The target is a DUF3558 domain-containing protein from Streptomyces.

Target sequence: MTTASMSTAPGQVAAQPDPAPRRPTARRLSALVVAAQLALLLTACSEPEEKRSFTPPPDLCGTPVPTASLDAVLPKSGKTLETRAQSREVGRTHCEVVVDDTLALSAFSEWKKGDSLTKVAHSNPFVDLDEHTSEDGTYVWSNRGGVRLVSCPVAEKKHPERDLFIRVLIYDKKFSDADAAKKLLLAYAKSVADSVDCKAAA

Starting minibinder: SKFIEFLEAYSKEHIREARERLAQVPEGSYEAAYLFFDIEEAFKQLFILIDEAEDDPDPETRRRAAELRAVVASRMKELLARQ

The predicted pose of the binder on its target:
């Protein structure tokens, strides 16, 4: 009576097909799964059809900024980029960045009297710029831009009782990266603070 | 849609507020010049939002957005003609 030893078909069937581990294809399928995941990532990144034909400038209307910081907040697609300086009033500068005739970004330097970060952050009623506050209370930001208070000793005499606020507004509705907005704000504010018009050369 | 209703209500309030603020400052003053820029900035942002409503899949929303653009543009021209 040998049936007990070799109706082993049950043992073979249950154990063998399922232990695909001896199917090295599971580990090769792991490599194929990684490749498929990469292909899915490439498919998800097929939004690279949002493609740029412009190069981000090294400055905002003459104020140097790191290209990477500016690049991170500009639209991911577009054919043309233009900057427009709109400084016509004493104590206010405004740089606009326009991509394909659509306003993408504004950077402001504003001497304001009796204001605060919160008040300046809400000066445009369509956006809130103060979702986050820095630990030292000198700047605020959100995914729409931010506001930074800047010390500007050289120019203070020309602007009695006024504080210098740097403000960035990001208009691209697809943009939502608050950290990138913060980085641009701080870079622009530093460049303003380091300018010959602002820092105490003496 | 709720978005177009918001834009219509906000535009009316923005225009009313701009008139009140301009009435409180002497024409041609330093304060008036600074205020005109603040008002113009708010209008630029408003037009970006109206552009979004003009691309809405609902034809009634697109029609209301186009009407709103015409009203807002007219009011902006009137307010900023004092520069």

All structures and effects described here come from computational prediction of the interface, not from measurement.

## Variant 1: Ala33Val/Glu41Leu

Ala33Val/Glu41Leu weakens the modelled interaction relative to the starting design, which remains the parent, the design each new variant is built on. In the parent, Ala33 has no steady contact, while Glu41 lies against target Phe108 and Leu169 and forms a salt bridge with Arg167. Leucine cannot make that bridge, a plausible cost, but the variant cannot be placed reliably on the target and neither substitution is tested alone.

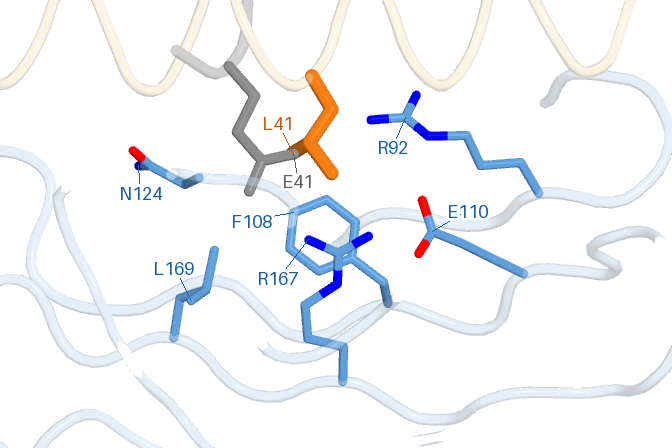
Glu41Leu near target Phe108, Arg167 and Leu169, with the old side chain gray, the new one orange and target residues blue. Dashes in these pictures mark polar contacts in a single prediction; the discussion ignores those that don't recur across predictions.

## Variant 2: Asp38Gly

With Asp38Gly, the modelled interaction is about the same, and the parent stays. Glycine removes a negative charge close to target Glu110 and makes no steady contact itself. Any relief from repulsion may be offset by glycine's poor fit in a helix.

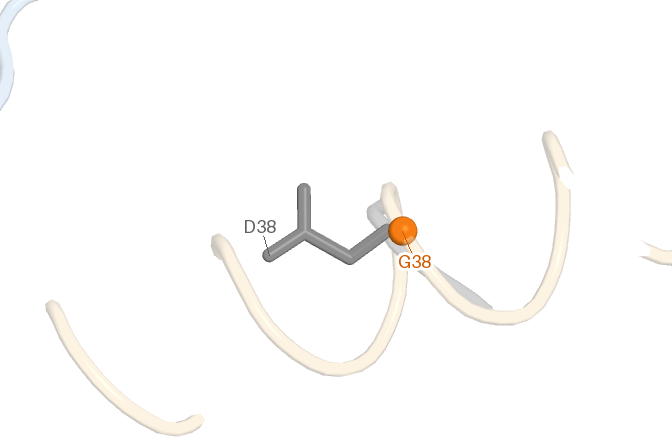
Asp38Gly, with the old binder overlaid on the new pose and no target residue near enough to draw.

## Variant 3: Tyr10Ile

Tyr10Ile makes the modelled interaction stronger and is carried forward. On binder helix 1, tyrosine touches target Pro125 and Phe126, whereas isoleucine touches only Phe126. The binder shifts, bringing its His14 and Ala42 against that same ring, so the benefit may come from how the helices settle.

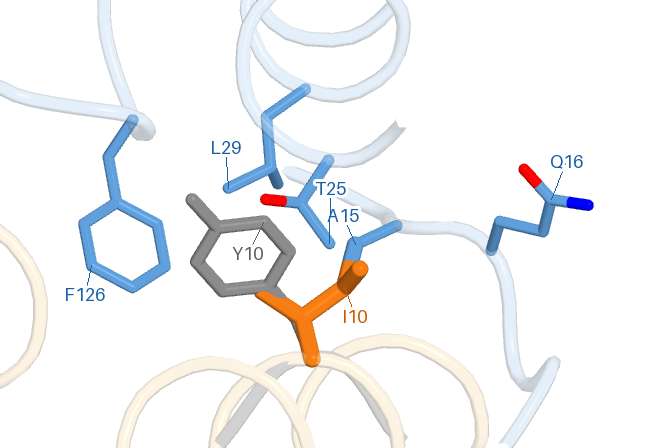
Tyr10Ile, with the old binder overlaid on the new pose and target residues including Phe126.

## Variant 4: Ile10Lys/Tyr30Arg

Ile10Lys/Tyr30Arg gives a much stronger modelled interaction and becomes the parent. The pose shifts again, and binder Lys10 reaches target Pro125 as well as Phe126, probably through the hydrocarbon part of its side chain. On helix 2, Arg30 keeps tyrosine's hydrogen bond to the target Val90 backbone and its contact with Arg162, despite the like charges. This comparison cannot divide the credit.

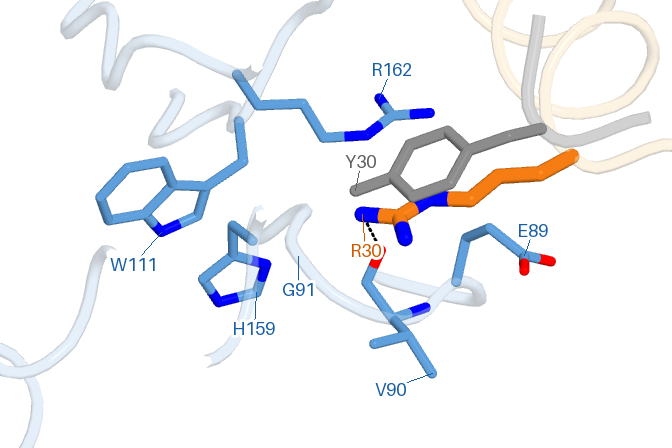
Tyr30Arg beside target Val90, His159 and Arg162.

## Variant 5: Ile48Tyr/Leu49Tyr

Under Ile48Tyr/Leu49Tyr, the modelled interaction gets much weaker, so the pair is dropped. Binder Ile48 and Leu49 rest on target Tyr171 and Phe126, respectively. The tyrosines keep those partners and add hydrogen bonds to their backbones. The contacts do not explain the loss, though two larger rings may be hard to accommodate.

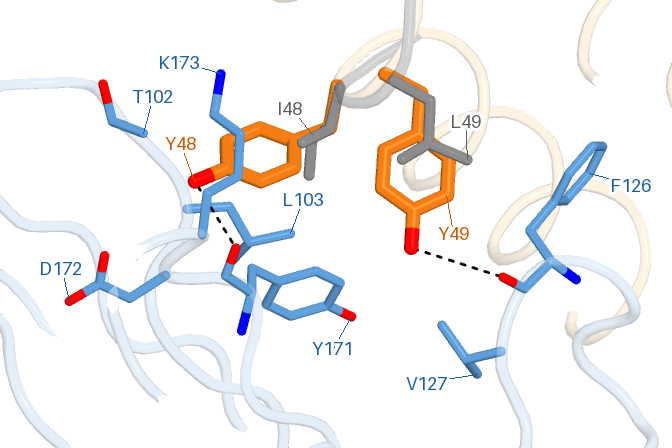
Ile48Tyr/Leu49Tyr near target Phe126, Tyr171 and Lys173.

## Variant 6: Arg30Glu

Arg30Glu leaves the modelled interaction essentially unchanged and is not kept. Glutamate forms a salt bridge with target Arg162 but gives up the hydrogen bond to Val90, while binder Glu31 loses its own bridge to that arginine. The gains and losses plausibly cancel.

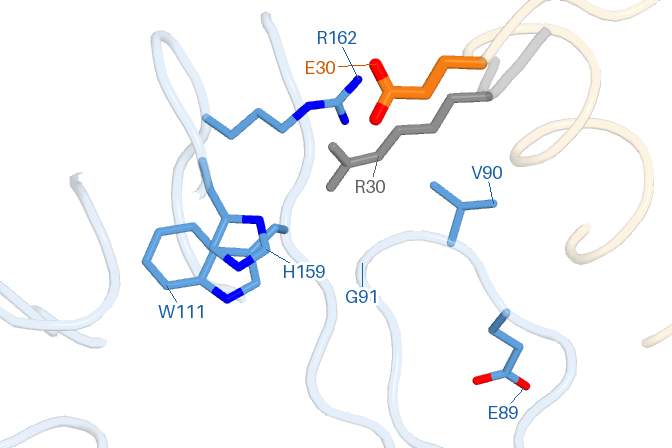
Arg30Glu beside target Val90 and Arg162.

## Variant 7: Lys10Tyr

Lys10Tyr, a return to the starting residue, greatly weakens the modelled interaction, and lysine stays. Tyrosine here touches target Phe126 but not Pro125. This single substitution shows that position 10 matters, yet the missing contact is an incomplete explanation, since Tyr10Ile also loses it and improves on its parent.

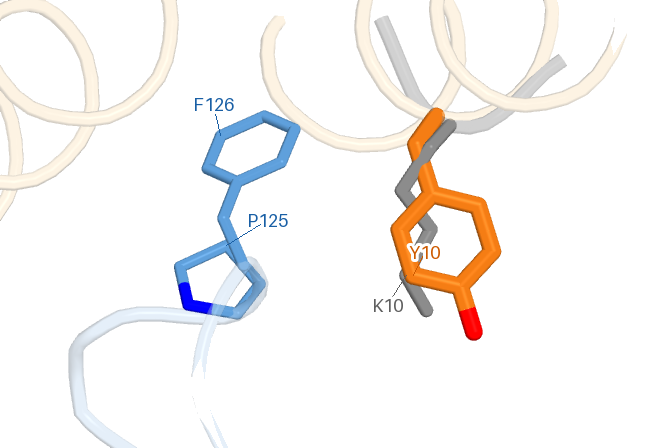
Lys10Tyr with target Pro125 and Phe126.

## Variant 8: Phe37Trp/Ala42Trp

The modelled interaction of Phe37Trp/Ala42Trp is far weaker, and the parent stands. Binder Phe37 lies on target Glu89 and Arg92, while tryptophan leaves Glu89 and spreads toward Gln86 and His94. Binder Trp42 bonds to the target Ser123 backbone but loses alanine's contact with Phe126. Either large ring could disturb the seating of helix 2.

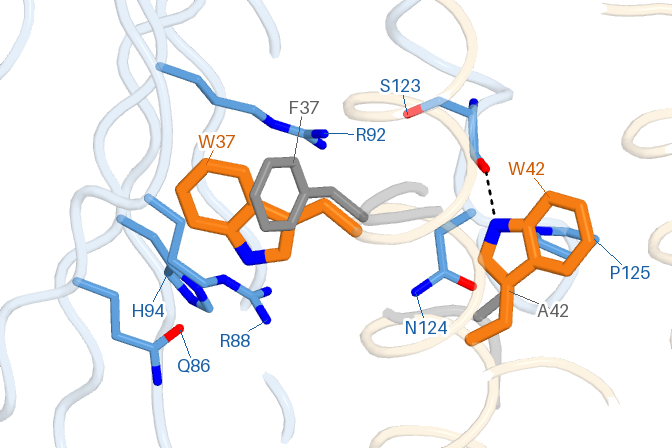
Phe37Trp/Ala42Trp among target Gln86, Arg92, His94, Ser123 and Pro125.

## Variant 9: Arg30Gln

Arg30Gln makes little difference to the modelled interaction, so arginine is retained. Glutamine only grazes target Val90 and Arg162, without arginine's backbone hydrogen bond. Together with Arg30Glu, this suggests that position 30 accepts long polar side chains regardless of charge.

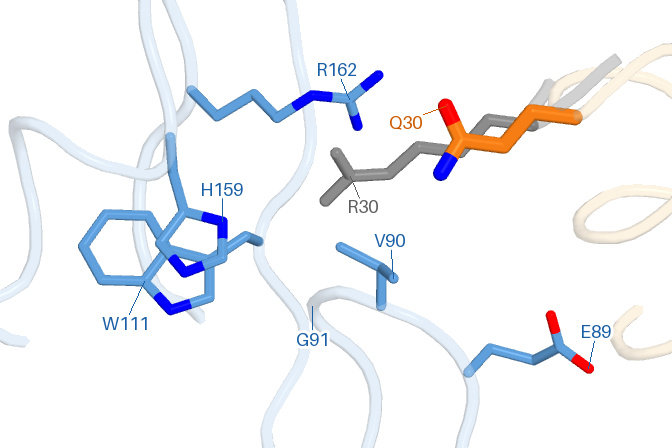
Arg30Gln near target Val90 and Arg162.

## Variant 10: Asp38Gln

Asp38Gln weakens the modelled interaction and is set aside. In this parent, Asp38 forms a salt bridge with target Lys112, whereas glutamine merely brushes Lys112 and Ser123. Binder residues 30, 31 and 34 also lose contacts. The bridge may matter here; glycine is tolerated in the starting design, which has no such bridge to lose.

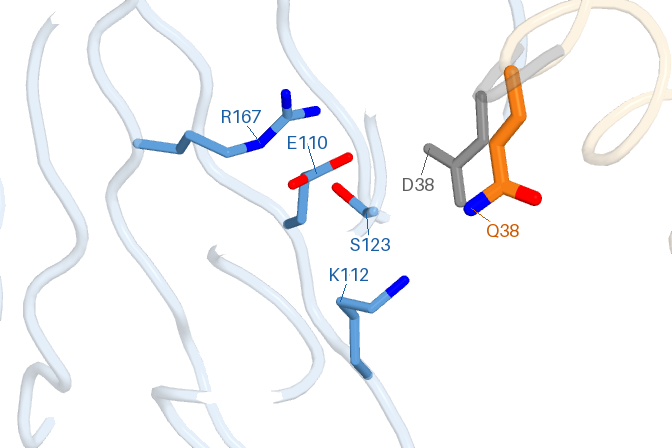
Asp38Gln among target Glu110, Lys112, Ser123 and Arg167.

## Variant 11: Gln45Ser

With Gln45Ser, the modelled interaction gets stronger, and this variant becomes the parent. Glutamine lies against target Phe126, Val127 and Tyr171; serine trades these contacts for a hydrogen bond to Asn124. A short polar side chain seems to fit better beside this target loop.

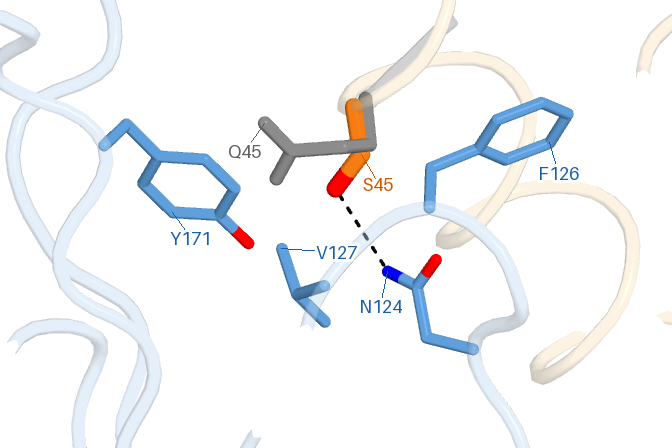
Gln45Ser with target Asn124, Phe126, Val127 and Tyr171.

## Variant 12: Glu31Gln

After Glu31Gln, the modelled interaction holds roughly steady, and the parent is kept. Glutamate's salt bridge to target Arg162 disappears, and glutamine finds no lasting partner. The bridge apparently adds little, as is common for charge pairs that compete with water.

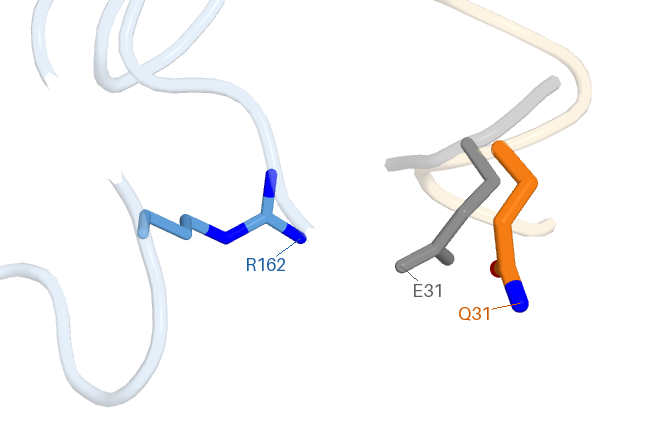
Glu31Gln and target Arg162.

## Variant 13: Ala42Asn

Ala42Asn sharply weakens the modelled interaction, so alanine remains. Its methyl group sits against target Asn124 and Phe126. Asparagine adds a hydrogen bond to the target Ser123 backbone, but other contacts vanish, including the salt bridge from binder Glu41 to target Arg167. The extra bulk probably disturbs the neighbouring fit.

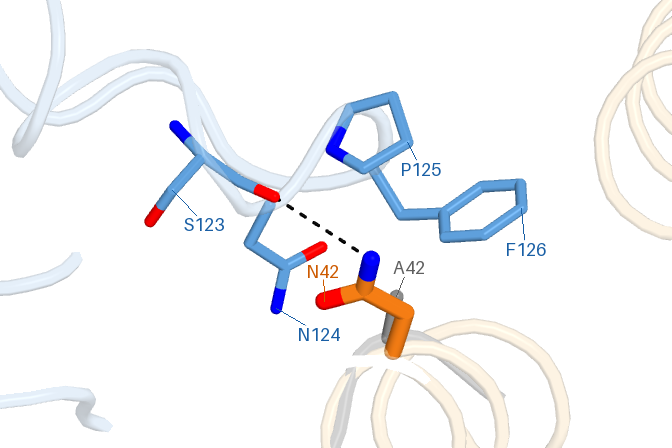
Ala42Asn beside target Ser123, Asn124, Pro125 and Phe126.

## Variant 14: Phe37Leu

Phe37Leu has no clear effect on the modelled interaction and is not adopted. Phenylalanine touches target Ser87, Glu89 and Arg92, while leucine keeps only Arg92. A medium-sized hydrophobic group along that arginine may be enough.

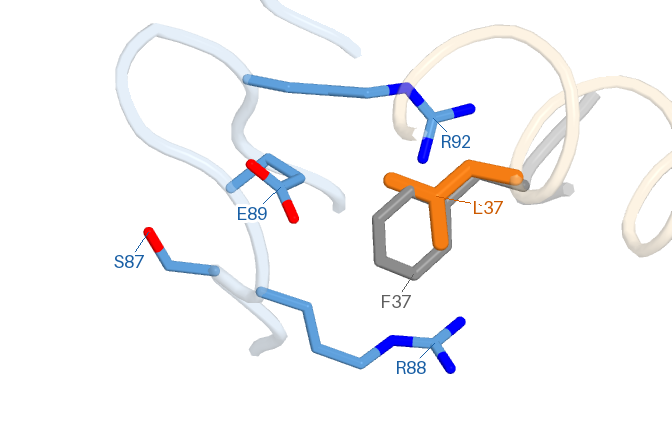
Phe37Leu near target Ser87, Glu89 and Arg92.

## Variant 15: His14Leu/Tyr34Met

His14Leu/Tyr34Met yields a weaker modelled interaction, leaving the parent in place. Leucine preserves histidine's contact with target Phe126. Methionine still lies on target Arg92 but lacks tyrosine's hydrogen bonds to the backbone of Val90 and Gly91. Their loss is a likely cause, although the two substitutions are not separated.

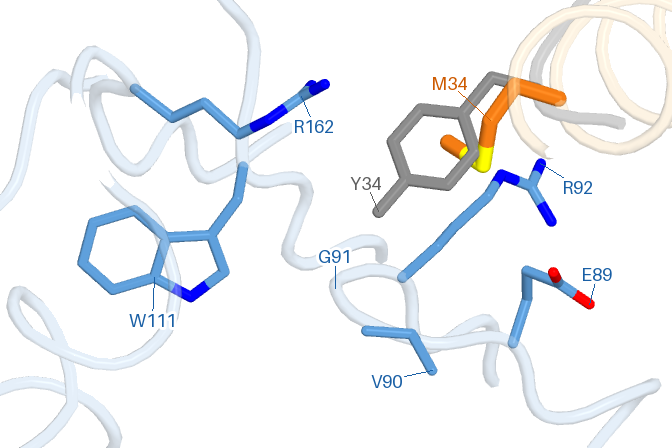
Tyr34Met beside target Val90, Gly91 and Arg92.

## Variant 16: Tyr34Gln/Ser45Gly

Tyr34Gln/Ser45Gly makes the modelled interaction much weaker and is discarded. The binder shifts, and its Gln34 bonds to target Arg162 and the Trp111 backbone instead of Val90 and Gly91. Glycine loses serine's bond to target Asn124 and may loosen the helix. Either change could be responsible.

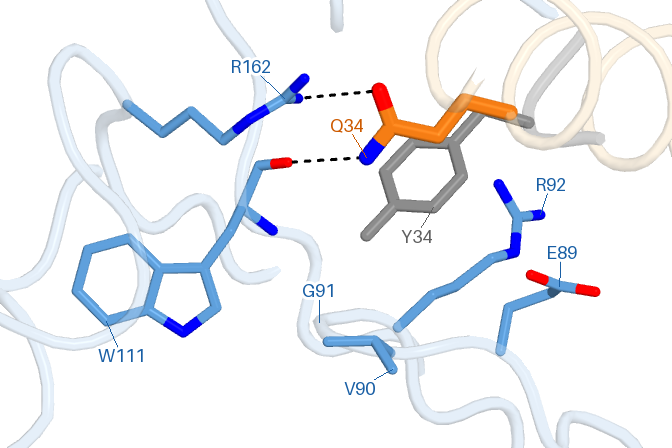
Tyr34Gln among target Val90, Gly91, Trp111 and Arg162.

## Variant 17: Lys2Leu/Ala42Ile

With Lys2Leu/Ala42Ile, the modelled interaction is far weaker, and neither substitution is kept. Binder position 2 has no steady target contact before or after. Ile42 adds contact with target Pro125, but binder His14 leaves target Phe126 and binder Asp38 loses its bridge to target Arg167. Crowding at position 42 is the likelier cause, consistent with the asparagine and tryptophan variants.

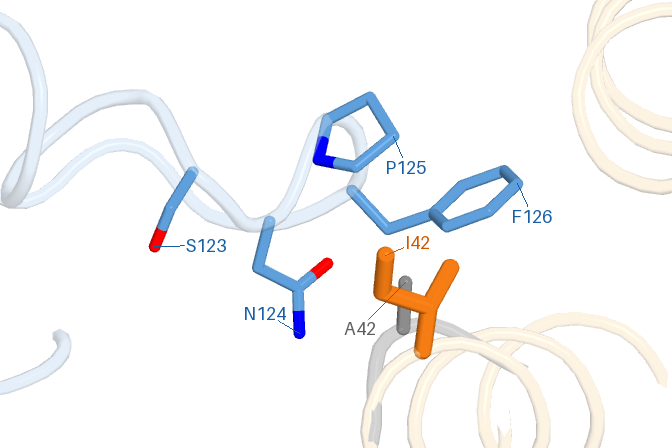
Ala42Ile beside target Asn124, Pro125 and Phe126.

## What the target wants

The best design is variant 11, which carries Tyr10Lys/Tyr30Arg/Gln45Ser and has a much stronger modelled interaction than the start.

Final sequence: SKFIEFLEAKSKEHIREARERLAQVPEGSREAAYLFFDIEEAFKSLFILIDEAEDDPDPETRRRAAELRAVVASRMKELLARQ

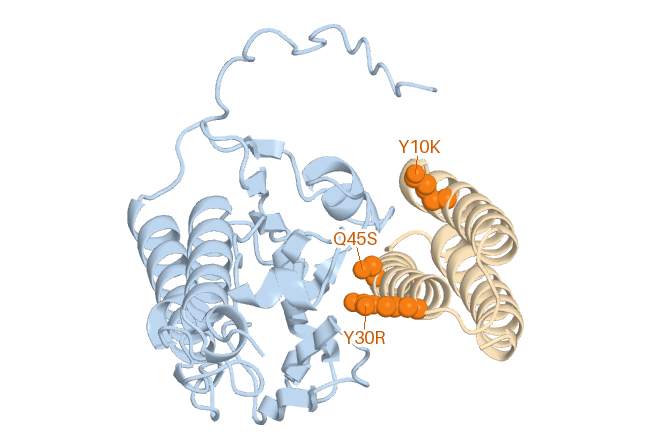
The final complex, with the target pale blue, the binder pale orange and side chains that differ from the start as orange spheres.

The predictions favor a close fit around the target's Asn124 to Phe126 loop, with lysine at binder position 10, a small alanine at 42 and a hydrogen-bonding serine at 45. They also favor Asp38 facing target Lys112 and Arg167. Paired substitutions give less certain support for binder Glu41 near target Arg167, binder Tyr34 bonding to the backbone of target Val90 and Gly91, and aliphatic side chains at 48 and 49 against target Tyr171 and Phe126.

Binder positions 30 and 31 tolerate the other polar residues tried, and 37 accepts leucine as well as phenylalanine. The predictions argue against tyrosine at 10, larger side chains at 42, and paired tyrosines at 48 and 49. Added bulk along helix 2 repeatedly accompanies a weaker modelled interaction, even when it brings new hydrogen bonds.